The target was a bacterial four helix bundle protein.

Target sequence: MGNFKDLRVWQDAMELVVDIYQICRTDAFARDYGLRDQLQRSAVSIPSNIAEGDERGTNKESIRFFNIAKGSVAETITQLLIAYRVGYLDEKELHQLEEKAEKIRASLKNLIKARKNTSYR

Starting binder sequence: SDDDEYTPEDEEYLNMLLAAAEGDGKEYTPKEVKKMVKAFMKHLKKNGLTKKEAAAAVQWHAKNQKFPPKTAKMVEEAVEELMQ

Modelled complex:
């Protein structure tokens, strides 16, 4: 059983999740239950799929879940952009959250690449 | 049972946990902290985490936010109790 808590990418994903929960407490964002729920769900899906991938017994299954996590990062970025365009986030808040999301995406690409190299053995 | 349903009371407790994590300067009783942790775990599970994953997330949260040390310890203890 892997200890997904020790993965840097999981820790970074949890940091993003908590940041998103925090910004969703602001007055304007808290009132938009639809976008708030979608954003929180897509954000939580990132560390969820990282943990699932780390718990799998084969590299092929791990990569499958890490790719799902990557998709959730893209969805989260899109929903952050929507939140910015409708006025719930300012440019500084968007930039900070996007930067964290992009770091996670890059880390997932590297993790997938590493797992593919191992699976040929 | 009602412990899987996310309620308006749970949302109030989750907001308390998030405020405490930002360093709100308030002291909380162990009973209050347990309700705050339970609410966060319920919300994380509602969004797709398993119980084990939600517990890990809250434990990480306790160690990596601006909780006063006493509150952070209560959060960790609450997770352990809820996992029994």
């Amino acid at each position: 059983m892997g200890n997904f808590k020790d993965l840097r990418v999981w820790q970074d994903a949890m940091e993003l999740v908590v940041d998103i929960y925090q910004i969703c407490r602001t007055d304007a964002f808290a009132r938009d239950y639809g976008l708030r729920d979608q954003l929180q769900r897509s954000a939580v899906s990132i560390p969820s799929n990282i943990a699932e991938g780390d718990e799998r017994g084969t590299n092929k299954e791990s990569i499958r879940f890490f790719n799902i996590a990557k998709g959730s990062v893209a969805e989260t970025i899109t929903q952050l952009l929507i939140a910015y365009r409708v006025g719930y986030l300012d440019e500084k808040e968007l930039h900070q959250l996007e930067e964290k999301a992009e770091k996670i995406r890059a880390s997932l690409k590297n993790l997938i690449k590493a797992r593919k190299n191992t699976s040929y053995r | 049972s009602d412990d899987d349903e996310y309620t308006p009371e749970d949302e109030e407790y989750l907001n308390m946990l998030l405020a405490a994590a930002e360093g709100d300067g308030k002291e909380y009783t162990p009973k209050e902290v347990k309700k705050m942790v339970k609410a966060f775990m319920k919300h994380l599970k509602k969004n797709g985490l398993t119980k084990k994953e939600a517990a890990a997330a809250v434990q990480w949260h306790a160690k990596n936010q601006k909780f006063p040390p006493k509150t952070a310890k209560m959060v960790e203890e609450a997770v352990e109790e809820l996992m029994q």

All structures and outcomes described here were computed predictions, and none was measured in an experiment.

Candidate 1, Leu49His, was predicted to be highly detrimental to binding compared with the starting design. Leu49, in a binder loop, had rested against the target's Val44 and Ser48, whereas the histidine variant could not be placed reliably on the target. A polar ring probably suited this partly hydrophobic patch poorly.

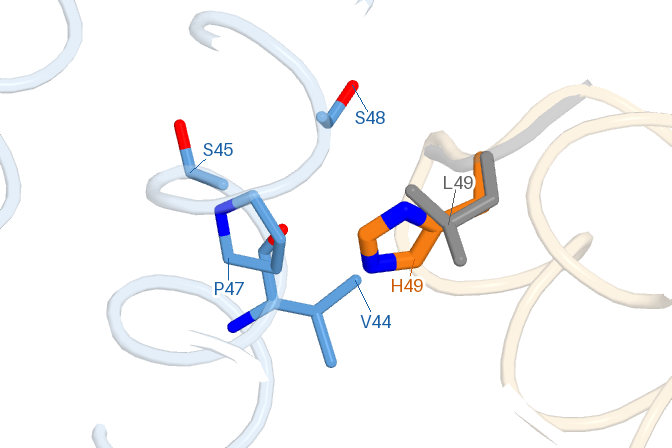
Leu49His laid onto the earlier pose, with the old side chain gray, the new one orange and target residues Val44, Ser45, Pro47 and Ser48 blue. In every panel, a dashed line is a polar contact in that particular model; a bond that most other predictions lack is treated as absent in the text.

Under candidate 2, Leu49Phe, the modelled interaction with the target was favoured. Phenylalanine kept the loop's contacts with target Val44 and Ser48 and also reached Met14 and Pro47, although binder Trp60 lost touch with target Gln11. The larger nonpolar side chain seemed to fill the patch more fully. This became the running best.

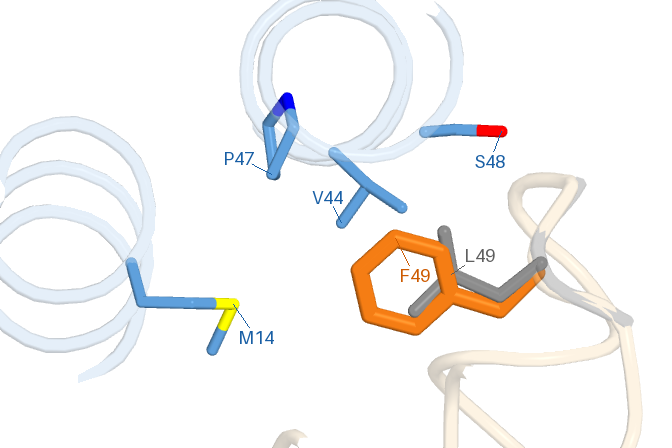
Leu49Phe beside target Met14, Val44, Pro47 and Ser48.

With candidate 3, Leu14Gly+His43Glu, predicted binding suffered badly. Leu14 in binder helix 1 and His43 in helix 2 had both leaned on target Tyr21, with the histidine also hydrogen bonding to it and touching target Gln40. No dependable complex emerged. Stripping nonpolar cover from the tyrosine or placing a charge beside it could each have been responsible.

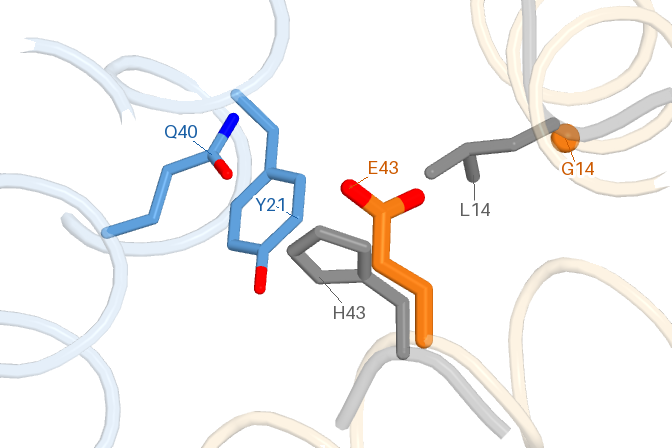
Leu14Gly+His43Glu near target Tyr21 and Gln40.

In candidate 4, Ala57Leu, computed engagement with the target faded sharply. Ala57 in binder helix 3 had touched target Met14, and leucine extended to Val17 and Val18 as well. Binder Leu44 and Trp60 gained contacts, but Glu53 came away from target Ala51 and binder Ala56 from target Phe4. The extra bulk may have shifted the seating of helix 3.

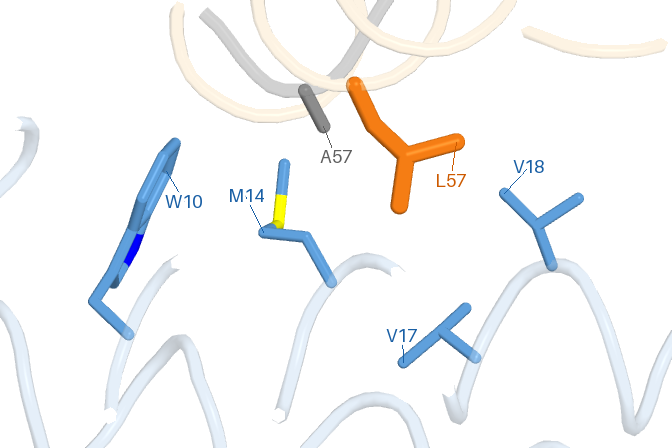
Ala57Leu with target Trp10, Met14, Val17 and Val18.

Candidate 5, Leu14Ile+Leu44Phe, was predicted to be very damaging to binding. Binder Leu14 had lain against target Tyr21, while Leu44 in helix 2 had only grazed target Tyr21 and Val44. The variant had no trustworthy placement. Crowding by phenylalanine or a poorer fit of the β-branched isoleucine was plausible, but the two were not separated.

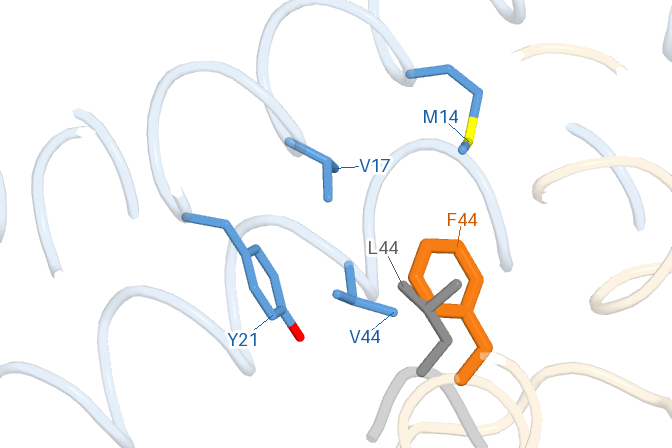
Leu44Phe near target Met14, Val17, Tyr21 and Val44.

Under candidate 6, Glu53Ile, the modelled interaction was strongly disfavoured. Glu53 in binder helix 3 had touched target Ala51 while sitting near the like charge of target Glu52. Isoleucine removed that repulsion and contacted target Phe4 and Ala51, so the contacts did not explain the result. The position may have needed a polar side chain.

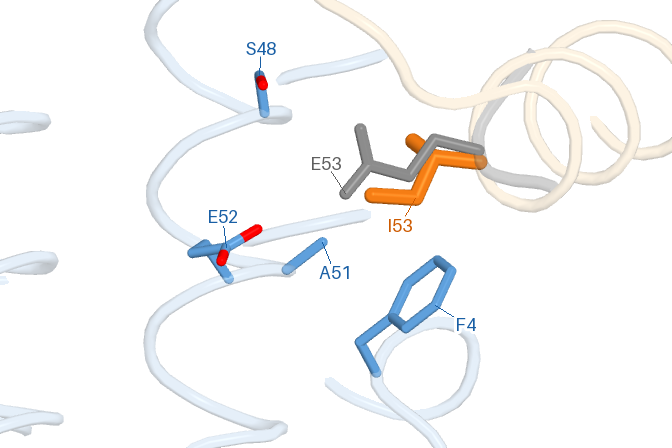
Glu53Ile beside target Phe4, Ser48, Ala51 and Glu52.

With candidate 7, Leu18Pro+Phe49Trp, predicted binding suffered severely, and no reliable bound structure was obtained. Leu18 in binder helix 1 had nestled among target Tyr21, Gln22 and Arg25, with a backbone hydrogen bond to Gln22. Proline could have distorted that helix, while tryptophan could have been too large for the patch that binder Phe49 had occupied.

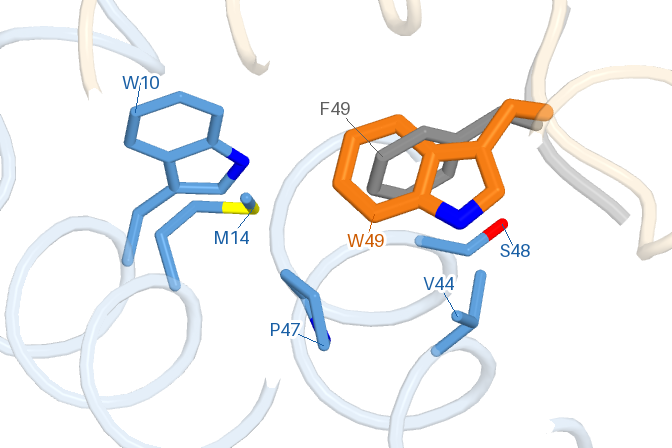
Phe49Trp laid onto the earlier pose, with target Trp10, Met14, Val44, Pro47 and Ser48.

In candidate 8, Leu44Met+Asn47Glu, computed engagement fell steeply. Binder Leu44 had made only marginal contact, but Asn47, at the end of helix 2, had hydrogen bonded to target Tyr21 and lain against Arg41 and Val44. The variant's position on the target was uncertain. A charge may have been costly in place of the neutral amide, though the methionine could also have contributed.

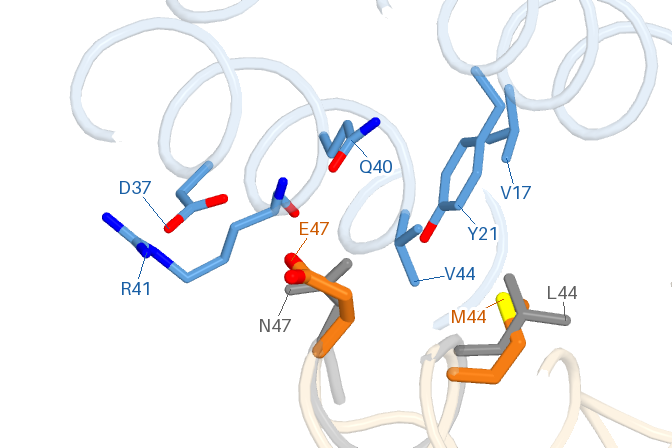
Leu44Met+Asn47Glu laid onto the earlier pose, with target residues including Tyr21, Gln40, Arg41 and Val44.

Applied to the running best, Phe49Gly, candidate 9, was predicted to be highly detrimental to binding. It removed the ring that had covered target Met14, Val44, Pro47 and Ser48, and left no convincing complex. Together with the histidine result, this suggested that the binder loop depended on a substantial hydrophobic side chain here.

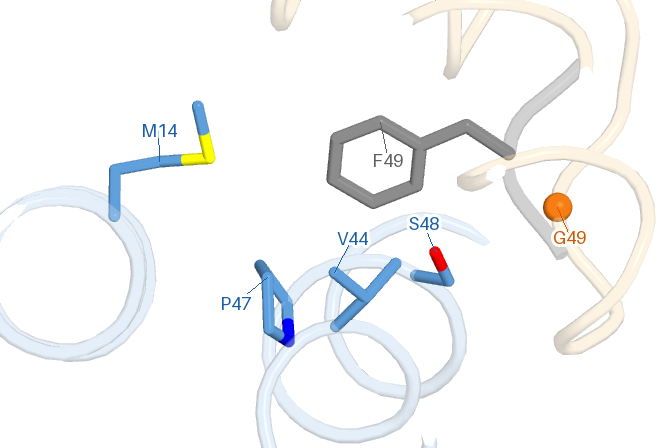
Phe49Gly with target Met14, Val44, Pro47 and Ser48.

Under candidate 10, Ala19Tyr+Lys52Ile, the modelled interaction was heavily disfavoured. Ala19 in binder helix 1 had brushed target Arg25, and Lys52 in helix 3 had formed a salt bridge with target Glu55. Neither replacement held a lasting contact, although binder Leu44 gained one with target Tyr21. The lost charge pair was a plausible cause, but was not tested alone.

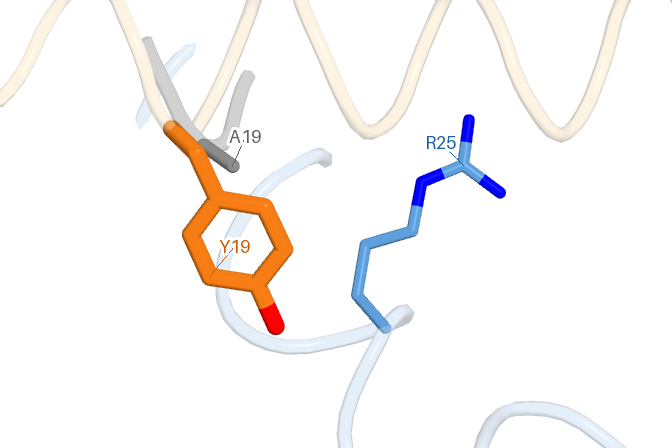
Ala19Tyr near target Arg25.

With candidate 11, Asn47Arg+Gly48Pro, predicted binding suffered greatly. Binder Asn47 had hydrogen bonded to target Tyr21, and the loop residue Gly48 had made a backbone hydrogen bond to target Ser48. The variant could not be positioned with confidence. Arginine may have been repelled by target Arg41, or proline may have forbidden a turn that glycine allowed.

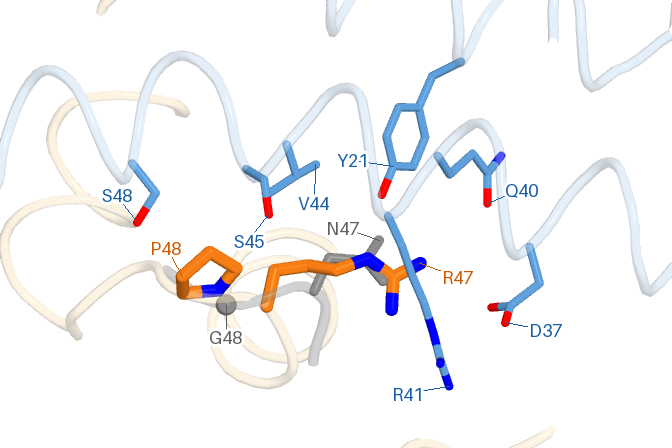
Asn47Arg+Gly48Pro among target residues including Tyr21, Arg41, Val44 and Ser48.

In candidate 12, Leu18Trp+Trp60Phe, computed engagement faded markedly, leaving no dependable binding arrangement. One mutation added bulk where binder Leu18 had fitted against target Tyr21, Gln22 and Arg25. The other shrank the helix 3 ring that had spanned target Trp10, Met14 and Glu15. Crowding at the first site or lost coverage at the second could have explained the result.

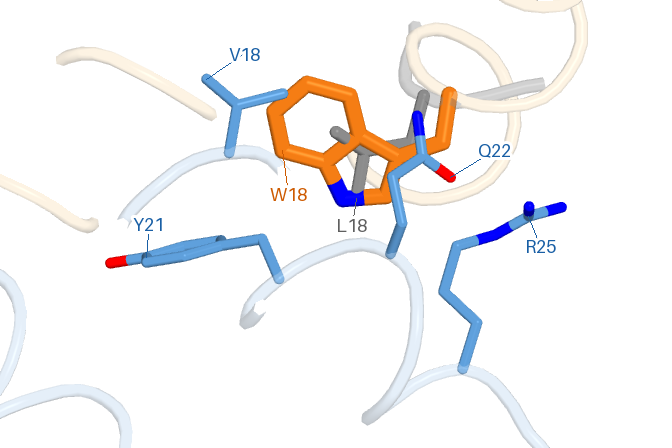
Leu18Trp laid onto the earlier pose, with target Val18, Tyr21, Gln22 and Arg25.

Candidate 13, Leu18Glu+Phe40Thr, was predicted to be very harmful to binding. Leu18 in binder helix 1 and Phe40 in helix 2 had both offered nonpolar surface to target Tyr21. With a charged residue and a small polar one in their places, no reliable complex formed in the prediction. As in candidate 3, disturbing the tyrosine's surroundings seemed costly, though neither mutation could be singled out.

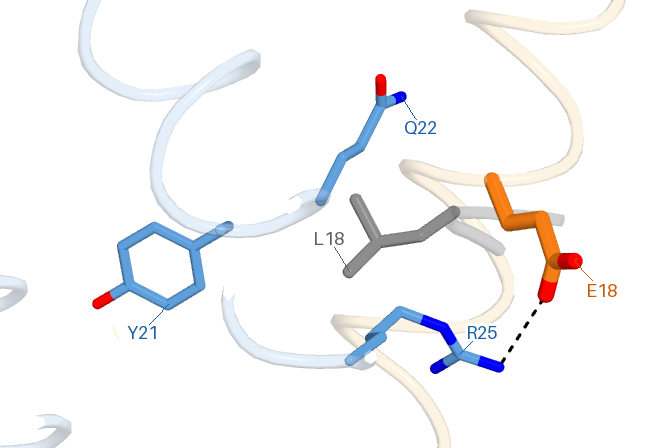
Leu18Glu beside target Tyr21, Gln22 and Arg25.

Under candidate 14, Phe49Met+Glu53Gln, the modelled interaction was favoured. Methionine kept the loop against target Val44 and Pro47 but gave up Met14 and Ser48, while binder Leu44 settled onto target Val44. Gln53 still touched target Ala51 and now hydrogen bonded to target Ser48 and Glu52. Trading charge repulsion for hydrogen bonds plausibly helped, although the credit belonged to the pair. Both mutations were carried forward in the new running best.

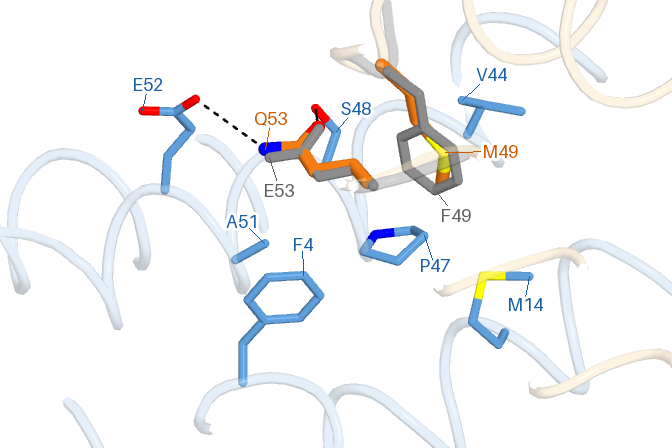
Phe49Met+Glu53Gln with target residues including Val44, Pro47, Ser48, Ala51 and Glu52.

With candidate 15, Asn47Met, predicted binding was essentially unaffected. Methionine lost the hydrogen bond to target Tyr21, kept contact with Arg41 and Val44, and added Gln40. A backbone hydrogen bond appeared between binder Lys46 and target Arg41 as the one between binder Gly48 and target Ser48 disappeared. Gains and losses apparently balanced, and the running best kept Asn47.

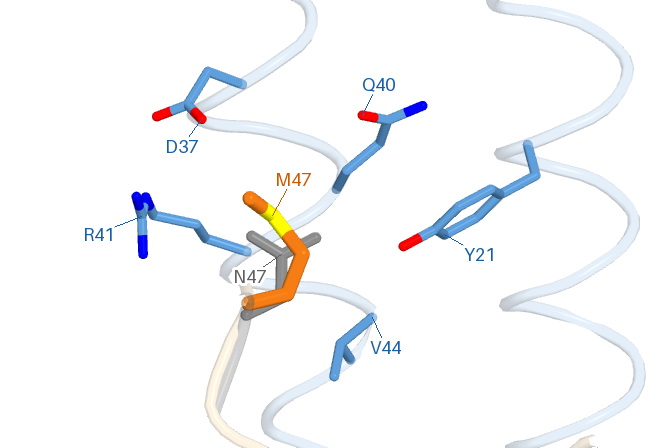
Asn47Met near target Tyr21, Asp37, Gln40, Arg41 and Val44.

In candidate 16, His43Ser+His61Met, computed engagement intensified. Ser43 in binder helix 2 preserved both the hydrogen bond and the packing with target Tyr21, but no longer reached Gln40. In helix 3, Met61 only skimmed target Val18, against which His61 had rested. These lighter contacts did not explain the gain, and neither mutation was tested alone. The pair was carried forward in the new running best.

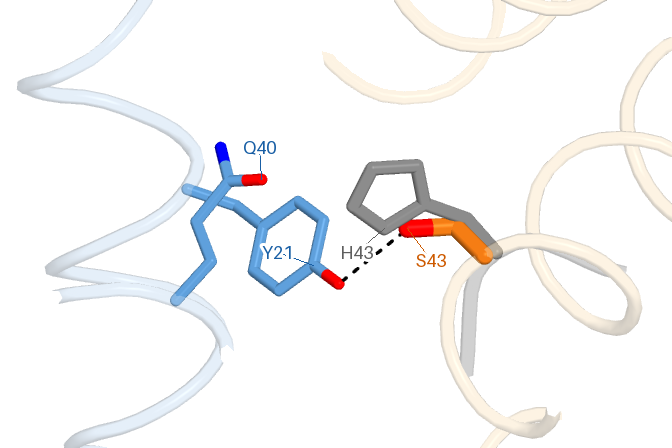
His43Ser beside target Tyr21 and Gln40.

Candidate 17, Tyr13Asp+Trp60Tyr, was predicted to be roughly neutral for binding. Position 13 in binder helix 1 made no persistent target contact with either side chain. Tyr60 retained the tryptophan's contacts with target Trp10, Met14 and Glu15, added Gln11 and hydrogen bonded to Glu15, while binder Met61 closed onto target Val18. Another large aromatic ring thus seemed able to serve here. Neither mutation was kept.

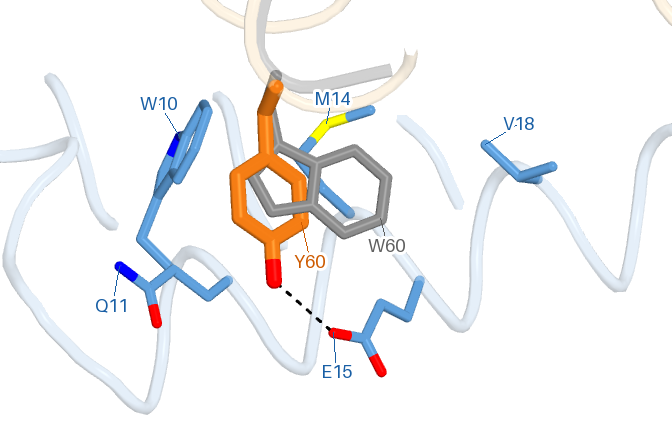
Trp60Tyr with target Trp10, Gln11, Met14, Glu15 and Val18.

Under candidate 18, Ala21Thr+Gln53Arg, the modelled interaction was disfavoured. Thr21 in binder helix 1 hydrogen bonded to target Gln22, which alanine had scarcely reached. Arg53 formed salt bridges with target Glu52 and Glu55 and touched Phe4, but gave up the glutamine's hydrogen bonds to Ser48 and Glu52. Binder Ala56 also lost target Trp10, while binder Trp60 gained target Gln11. The long arginine may have unsettled helix 3, though a cost from the threonine could not be excluded.

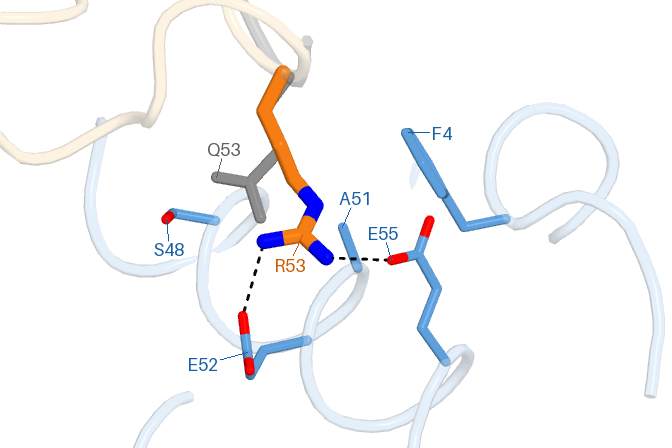
Gln53Arg beside target Phe4, Ser48, Ala51, Glu52 and Glu55.

With candidate 19, Lys46Arg, predicted binding stayed about the same. Lys46 in binder helix 2 had made only glancing contact with target Asp37, and arginine had no consistent partner on the target. Exchanging positive side chains at the rim of the interface apparently mattered little, and the running best was unchanged.

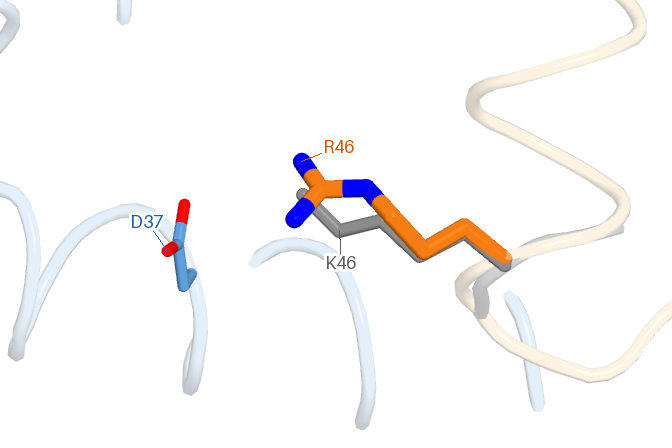
Lys46Arg near target Asp37.

The best design overall was candidate 16, which differed from the start by His43Ser+Leu49Met+Glu53Gln+His61Met. It ranked far above the starting design in predicted binding, and its interface was modelled with confidence.

Final binder sequence: SDDDEYTPEDEEYLNMLLAAAEGDGKEYTPKEVKKMVKAFMKSLKKNGMTKKQAAAAVQWMAKNQKFPPKTAKMVEEAVEELMQ

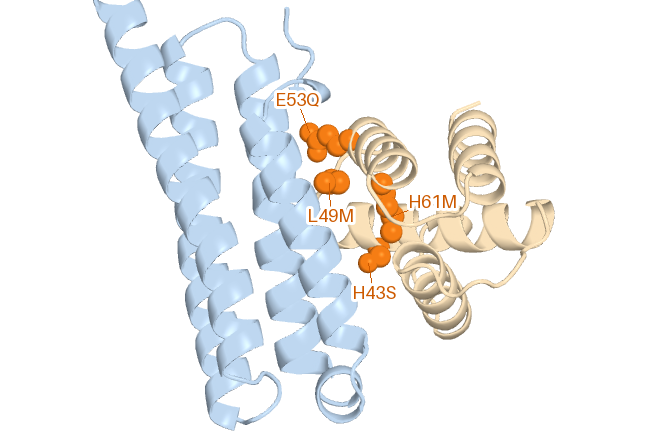
The whole final complex, with the target pale blue, the binder pale orange and the side chains that differ from the start shown as orange spheres.

Taken together, the predictions favoured a binder that surrounded target Tyr21, with nonpolar packing from Leu14, Leu18 and Phe40 and hydrogen bonds from the uncharged Ser43 and Asn47, although methionine was tolerated at position 47. In the loop they favoured a sizeable hydrophobic residue at position 49 against target Val44 and Pro47, either phenylalanine or, alongside Gln53, methionine. At binder position 53, the best designs had a neutral amide that hydrogen bonded to target Ser48 and Glu52. Further along helix 3, the preferred arrangement was small residues at 56 and 57 and a large aromatic at 60, tryptophan or tyrosine, lying across target Trp10, Met14 and Glu15. In the final model, binder Glu11 and Glu22 added salt bridges to target Arg36 and Arg25, respectively, and binder Gln59 hydrogen bonded to target Lys5.

The predictions argued most directly against histidine or glycine at binder position 49, isoleucine at 53 and leucine at 57, each tested alone. Less certainly, because the mutations came in pairs, they disfavoured new charges around target Tyr21, proline at binder position 18 or 48, arginine at 53 and loss of the salt bridge from binder Lys52. Added contacts did not by themselves make a design better, and the predictions appeared to reward side chains whose size and polarity matched their patch of the target.